# Changing a nanobody at its interface with a hydrogenase chaperone

The target is the hydrogenase-2 assembly chaperone from Providencia, possibly just one domain of it.

Target sequence: MSDDIKGYEANPRPLVEAAFQRVVEQSMHDLSFLHPTMPVYASDFVLFEHQWVGVVITPWMLSAVILPGPEQYWQRRSVGDKLGLILPYGEMTYTVGELEGLTQYLACSLMSPLDKGLSIEQGIHLVDDCRRILLSLPVSDPNIPQSPARRALFARHLKGA

Starting nanobody: EVQLVESGGGLVQAGGSLRLSCAASGRTFSIYGMGWFRQAPGKERTFVARISWSGDYTYYADSVKGRFTISRDNAKNTVYLQMNSLKPEDTAIYYCAANDLPLLGGGFDYWGQGTQVTVSS

In silico complex, binder last:
């Protein structure tokens, strides 16, 4: 019998939204930093190196989320453990999380607390854009301002560890 | 769970080449990241190279860039390290490593027993 976490065969987007919606409902009280109107919304999840990668926004944060993919098994980790992971965008620190209705997942906060000035439409666009950006190289978009330090770091990590 | 067996080590003259292989076995459905480390006598184990599950992303220690190439054949559950222009400083036990996060980065959880590479001047 395996103690490992079996990955998702189907796109986990609905499960991610449901799990975070449950947290909103259970934790809405006593939190003054919450964005007053932002819903839970997840991007499409896509497979990258056989793992599900997506972005979620909640009233308190914008976060990248990584879940195990089809036929993949993860060993169980301690909640709160940190891992330095490299996506095409660059190296970022991910934290092991666990919520009712999901396996353990890896999360990287992109914005916390959430900017209260964001409209719902802005938040949704930000979620979708961040998911796309995490898995793309900024140099391929001529309208994106160059970030020499970030690009150099990413190239160095791809070629050396 | 996952068993890693290295092969291809040996004695080679400086400037020569060797190809190391690492066969992974155990789980038939495992998806994992792979890497190579080495340990010279009296030294700590150090990173050499790593490769993502697809093989599209690779990383090398600065000391081996341009000389070593990591690759993999997922149909054979095998990762390779092609070592060219070998130097006496490359003398070490070479260890194959794997993890259950085939993304870039992260630590390695499974280790082979190692294969000796000796480079004579």
């Amino acid at each position: 019998m395996s103690d490992d976490i079996k990955g998702y065969e189907a796109n986990p987007r609905p499960l991610v939204e449901a799990a975070f919606q449950r947290v909103v409902e259970q934790s809405m009280h006593d939190l003054s930093f919450l964005h007053p109107t932002m819903p839970v919304y997840a991007s499409d999840f896509v497979l990258f190196e056989h793992q599900w990668v997506g972005v979620v926004i909640t009233p308190w944060m914008l976060s990248a989320v990584i879940l195990p993919g089809p036929e993949q098994y993860w060993q169980r980790r301690s909640v709160g453990d940190k891992l330095g992971l490299i996506l095409p965008y660059g190296e970022m620190t991910y934290t092991v999380g666990e919520l009712e209705g999901l396996t353990q997942y890896l999360a990287c906060s992109l914005m916390s607390p959430l900017d209260k000035g964001l409209s719902i439409e802005q938040g949704i666009h930000l979620v979708d854009d961040c998911r796309r950006i995490l898995l793309s190289l900024p140099v391929s978009d001529p309208n994106i301002p160059q970030s020499p330090a970030r690009r150099a770091l990413f190239a160095r990590h791809l070629k050396g560890a | 769970e996952v068993q890693l067996v290295e092969s291809g080590g040996g004695l080679v003259q400086a400037g020569g080449s060797l190809r190391l292989s690492c066969a992974a076995s155990g789980r038939t459905f495992s998806i994992y990241g792979m890497g190579w480390f080495r340990q010279a006598p009296g030294k700590e184990r150090t990173f050499v190279a790593r490769i993502s599950w697809s093989g599209d992303y690779t990383y090398y220690a600065d000391s081996v860039k341009g000389r070593f190439t990591i690759s993999r054949d997922n149909a054979k559950n095998t990762v390779y390290l092609q070592m060219n222009s070998l130097k006496p400083e490359d003398t070490a036990i070479y260890y194959c490593a794997a993890n259950d996060l085939p993304l870039l980065g992260g630590g390695f959880d499974y280790w082979g027993q190692g294969t000796q590479v000796t480079v004579s001047s």

The starting design engages with all three binding loops. CDR1 reaches target D4, H50 and Q72, and CDR2 surrounds target E49. CDR3 lays leucines against hydrophobic target residues, pairs its backbone with the strand carrying G84 and I86, and forms a salt bridge from its D100 to target R77.

All structures are computed, and every verdict on binding comes from a prediction about the interface, not a measurement. Each variant is compared with the parent sequence, the best design so far. Residues are numbered sequentially along each chain, without an antibody scheme.

## R27Y and Y57F

The variant with R27Y and Y57F is strongly disfavored by the calculation. In the parent sequence, R27 in CDR1 forms a salt bridge with target D4, and Y57 in CDR2 rests against target F48 and E49. The changes remove a charge and a hydroxyl, but no reliable complex emerges to show which loss matters.

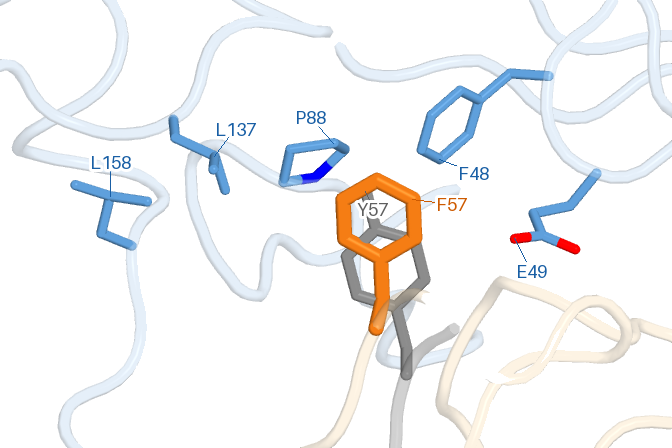
Y57F beside target F48 and E49, with the old side chain gray, the new one orange and target residues blue. Dashes in these pictures mark polar contacts in a single prediction; the text goes by what most predictions agree on, which may be fewer bonds.

## N99S and D109Y

With N99S and D109Y in CDR3, the nanobody is predicted to bind more tightly. Position 99 has no stable target contact in either form. Position 109 gives up a hydrogen bond to target Q75 and only grazes R77, while the nanobody shifts and its P102 meets target Q72. These contacts do not readily explain the gain. Both changes carry forward.

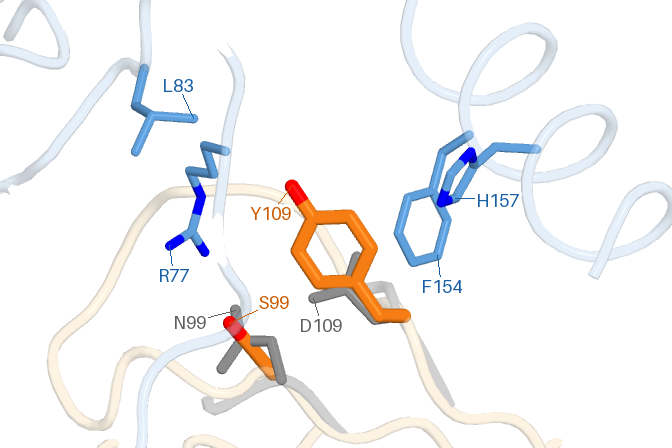
D109Y and N99S with target R77, L83, F154 and H157, the old binder overlaid on the new pose.

## Y57H and T58R

Combining Y57H and T58R gives weaker predicted binding. H57 stays against target F48 and E49 and adds a hydrogen bond to E49, while R58 loses threonine's faint contact with target P142 and N143. The extra bond is not enough, perhaps because the smaller ring buries less surface.

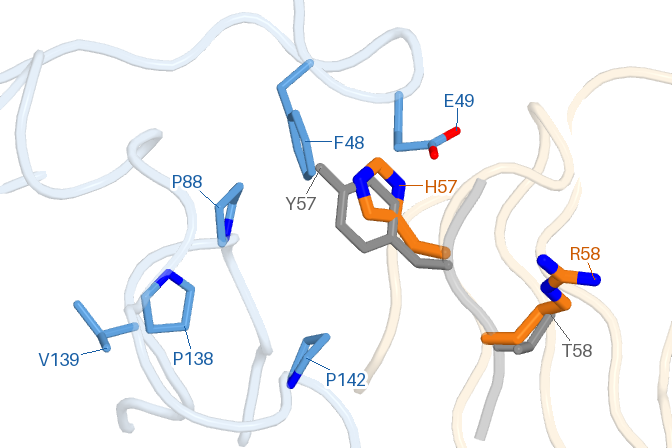
Y57H and T58R with target F48, E49, P88 and P142.

## Y59T and L104F

The calculation disfavors Y59T with L104F. In CDR2, position 59 leaves target N143 and merely brushes I86. F104 lies over target G84 and L85, but backbone hydrogen bonds disappear between binder 104 and target I86, and between binder G106 and target G84. The bulky ring may disturb pairing along this strand.

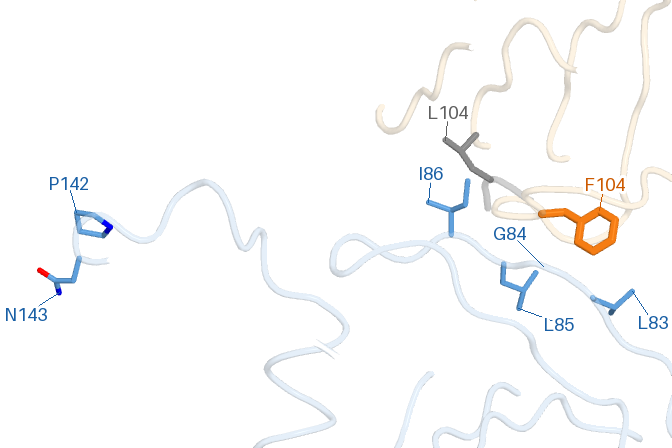
L104F beside target G84, L85 and I86.

## I31G and P102N

Predicted binding is essentially unchanged by I31G and P102N. In CDR1, glycine gives up isoleucine's packing against target H50 and E71. In CDR3, N102 replaces proline's contacts with hydrogen bonds to target E49 and Q51. Gains and losses may cancel, and the parent sequence stays.

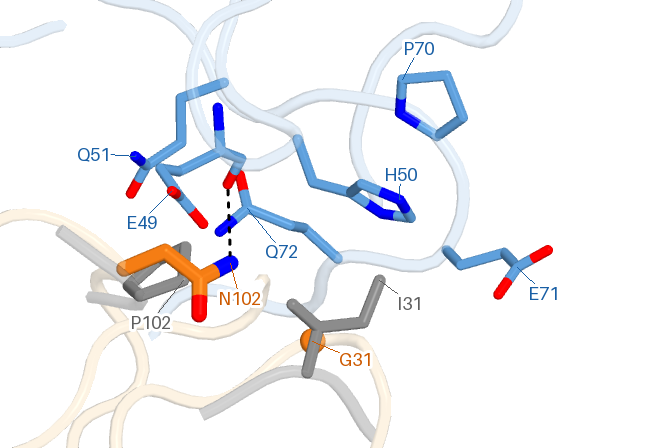
P102N and I31G with target E49, H50, Q51 and Q72.

## R27Q and S30R

R27Q and S30R together are favored by the calculation. By now R27 only skims target M1, and its replacement finds no lasting partner. R30 forms a salt bridge with target D4 where serine had no stable contact, and binder I31 gains a backbone hydrogen bond to target Q72. The positive charge seems better placed at 30. Both changes join the parent sequence.

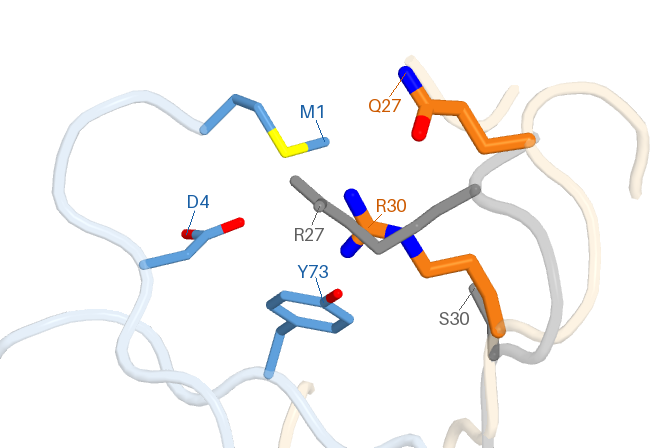
S30R and R27Q with target M1, D4 and Y73.

## I31N and S54K

The I31N, S54K variant is predicted to bind far more weakly. In the parent sequence, I31 sits against target H50 and Q72, and S54 hydrogen-bonds to target E49 through both backbone and side chain. Lysine complements the glutamate's charge but may be too long for this arrangement. The variant cannot be placed reliably, so the cause is uncertain.

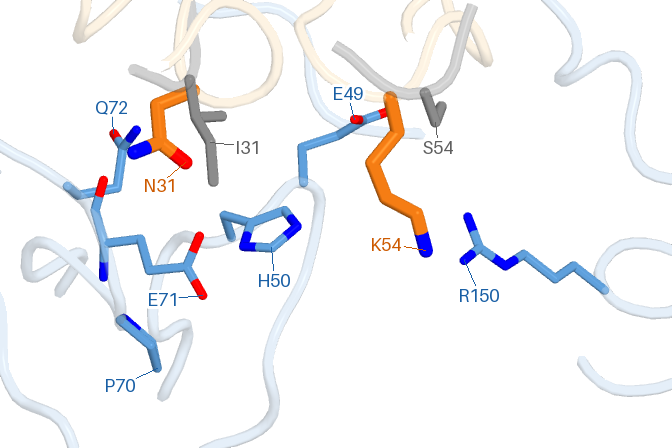
I31N and S54K overlaid on the earlier pose, with target E49, H50 and Q72.

## F29I and D100S

Pairing F29I with D100S is heavily disfavored by the calculation, which finds no dependable pose. F29 has only a glancing contact with target E71, whereas D100 lies against target W74, hydrogen-bonds to the Q75 backbone and pairs with R77. Losing the aspartate looks like the larger cost.

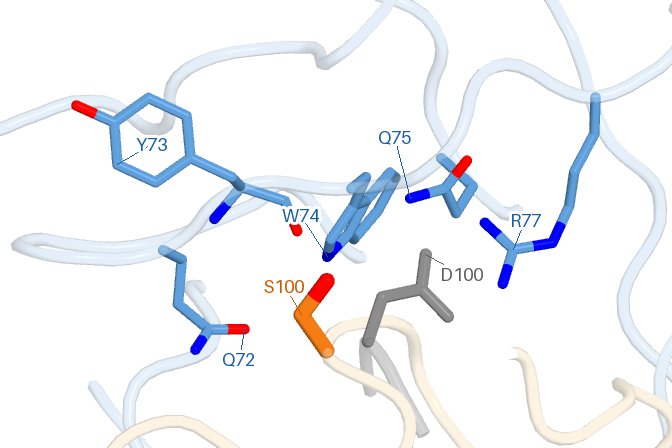
D100S superimposed on the earlier pose, beside target W74, Q75 and R77.

## I31L and Y109S

Predicted binding falls sharply with I31L and Y109S. L31 keeps target H50 but exchanges Q72 for E71, losing a backbone hydrogen bond, and binder P102 also leaves Q72. S109 hydrogen-bonds to target Q75 where tyrosine had leaned on it. A looser fit around Q72 may contribute, though the drop is large for such modest differences.

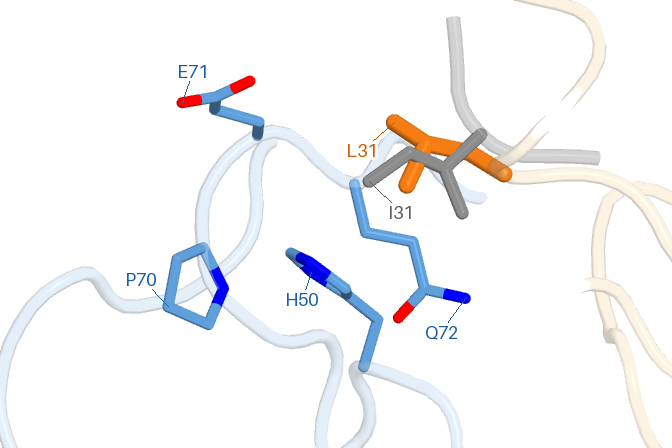
I31L beside target H50, E71 and Q72.

## S54G and D100I

With S54G and D100I, the nanobody is predicted to bind much more weakly. Glycine removes the hydroxyl that bonds to target E49, and isoleucine removes the charge facing target R77. Either loss could matter, and there is no trustworthy pose to inspect.

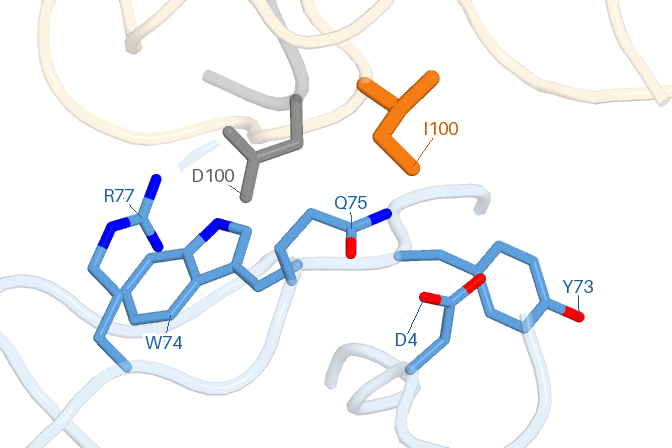
D100I placed on the earlier pose, with target W74, Q75 and R77.

## R30H and W53F

R30H with W53F is disfavored by the calculation. H30 hydrogen-bonds to target D4 and Q75 in place of the D4 salt bridge, while F53 preserves the contact with target H50. Mostly neutral histidine may be a poorer partner for aspartate, though binder I31 also loses contacts as the pose moves.

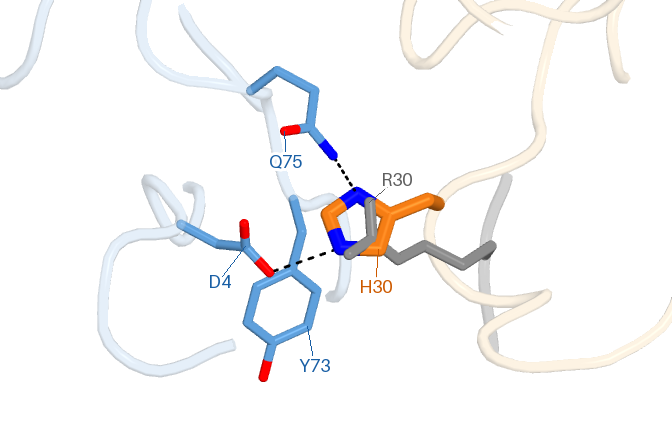
R30H with target D4, Y73 and Q75, the old binder overlaid on the new pose.

## L104V and Y109D

The variant carrying L104V and Y109D is predicted to bind more tightly. V104 settles against target L85, and the backbone hydrogen bond with target I86 passes to binder L103. Compact, beta-branched valine may suit this strand pairing. Position 109 returns to its original aspartate, now both hydrogen-bonding to target Q75 and forming a salt bridge with R77. Either change could drive the gain, and both are kept.

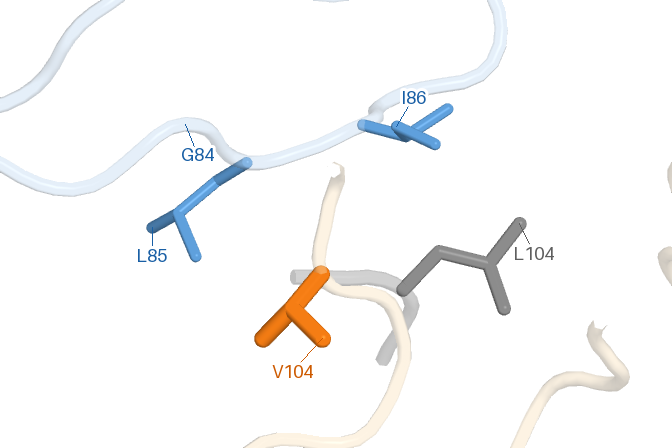
L104V beside target G84, L85 and I86.

## F29L and R30D

The calculation strongly disfavors F29L with R30D. F29 has come to rest against target Y73, and leucine loses that aromatic contact. D30 gives up the salt bridge with target D4 and may be repelled by it.

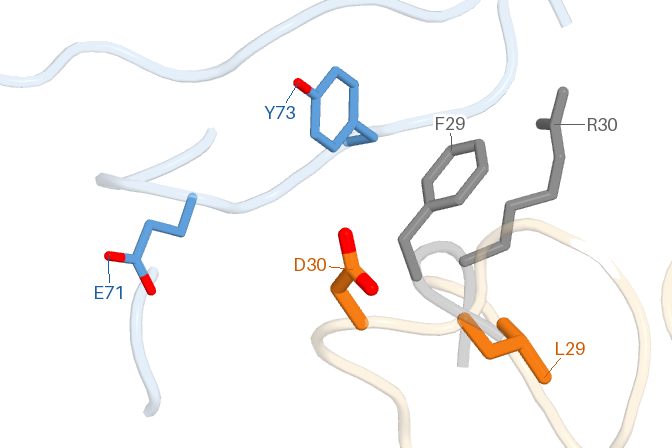
R30D and F29L with target E71 and Y73, the old binder superimposed on the new pose.

## D56H and Y57M

D56H and Y57M greatly weaken predicted binding. H56 removes a negative charge near target E49, which might seem helpful. M57, however, keeps only target F48 and P88, losing E49. Every variant replacing Y57 fares worse, suggesting that tyrosine suits this patch, although it is never changed alone.

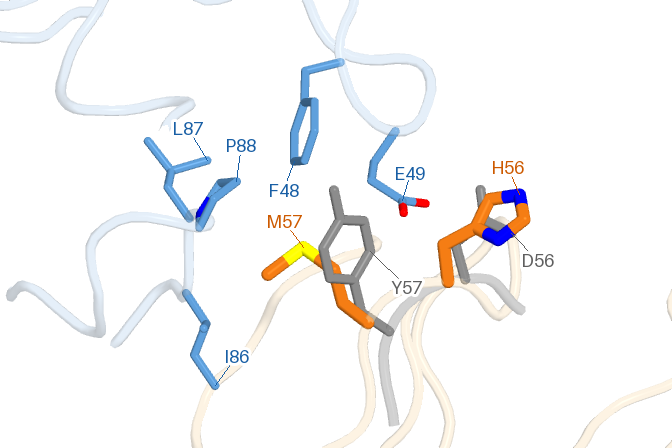
Y57M and D56H with target F48, E49 and P88.

## D100S and L101I

Together, D100S and L101I are strongly disfavored by the calculation. S100 loses the salt bridge with target R77 and hydrogen bonds to Q72 and Q75. I101 retains target W74 but no longer reaches L85 or L106. Both charge and side-chain shape plausibly count here.

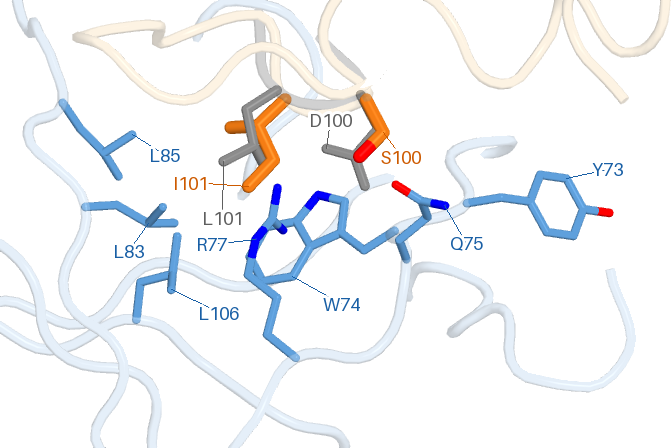
L101I and D100S with target W74, R77, L85 and L106.

## The final design: R27Q, S30R, N99S and L104V

The best design is the L104V, Y109D variant, which inherits N99S, R27Q and S30R. It is predicted to bind far more tightly than the starting nanobody, and its interface is modelled with confidence.

Final sequence: EVQLVESGGGLVQAGGSLRLSCAASGQTFRIYGMGWFRQAPGKERTFVARISWSGDYTYYADSVKGRFTISRDNAKNTVYLQMNSLKPEDTAIYYCAASDLPLVGGGFDYWGQGTQVTVSS

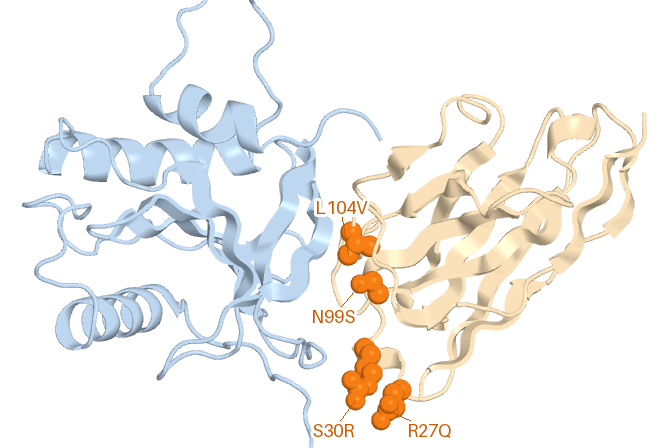
The whole final complex, with the target pale blue, the binder pale orange and side chains that differ from the start as orange spheres.

## What this target wants from a binder

The predictions favor well-placed opposite charges: arginine at binder position 30 for target D4, and aspartates at 100 and 109 for target R77. Around target E49, the favored design keeps the small hydrogen-bonding residues S52 and S54, flanked by aromatic W53 and Y57. In CDR1, the rings of F29 and Y32 meet target Y73, H50 and Q72.

In CDR3, the predictions favor hydrophobic side chains of the appropriate shape. Binder L101 spans target W74, L85 and L106, binder L103 covers target F48 and I86, and compact V104 sits against target L85. The backbones of binder L103 and G105 pair with the target strand.

Because the changes come in pairs, these preferences are inferences. The calculation argues against removing the charge at binder position 30 or 100, replacing S54 or Y57, and putting a bulky ring at 104. It also gives no assured reward for an extra hydrogen bond that comes at the expense of packing or a salt bridge.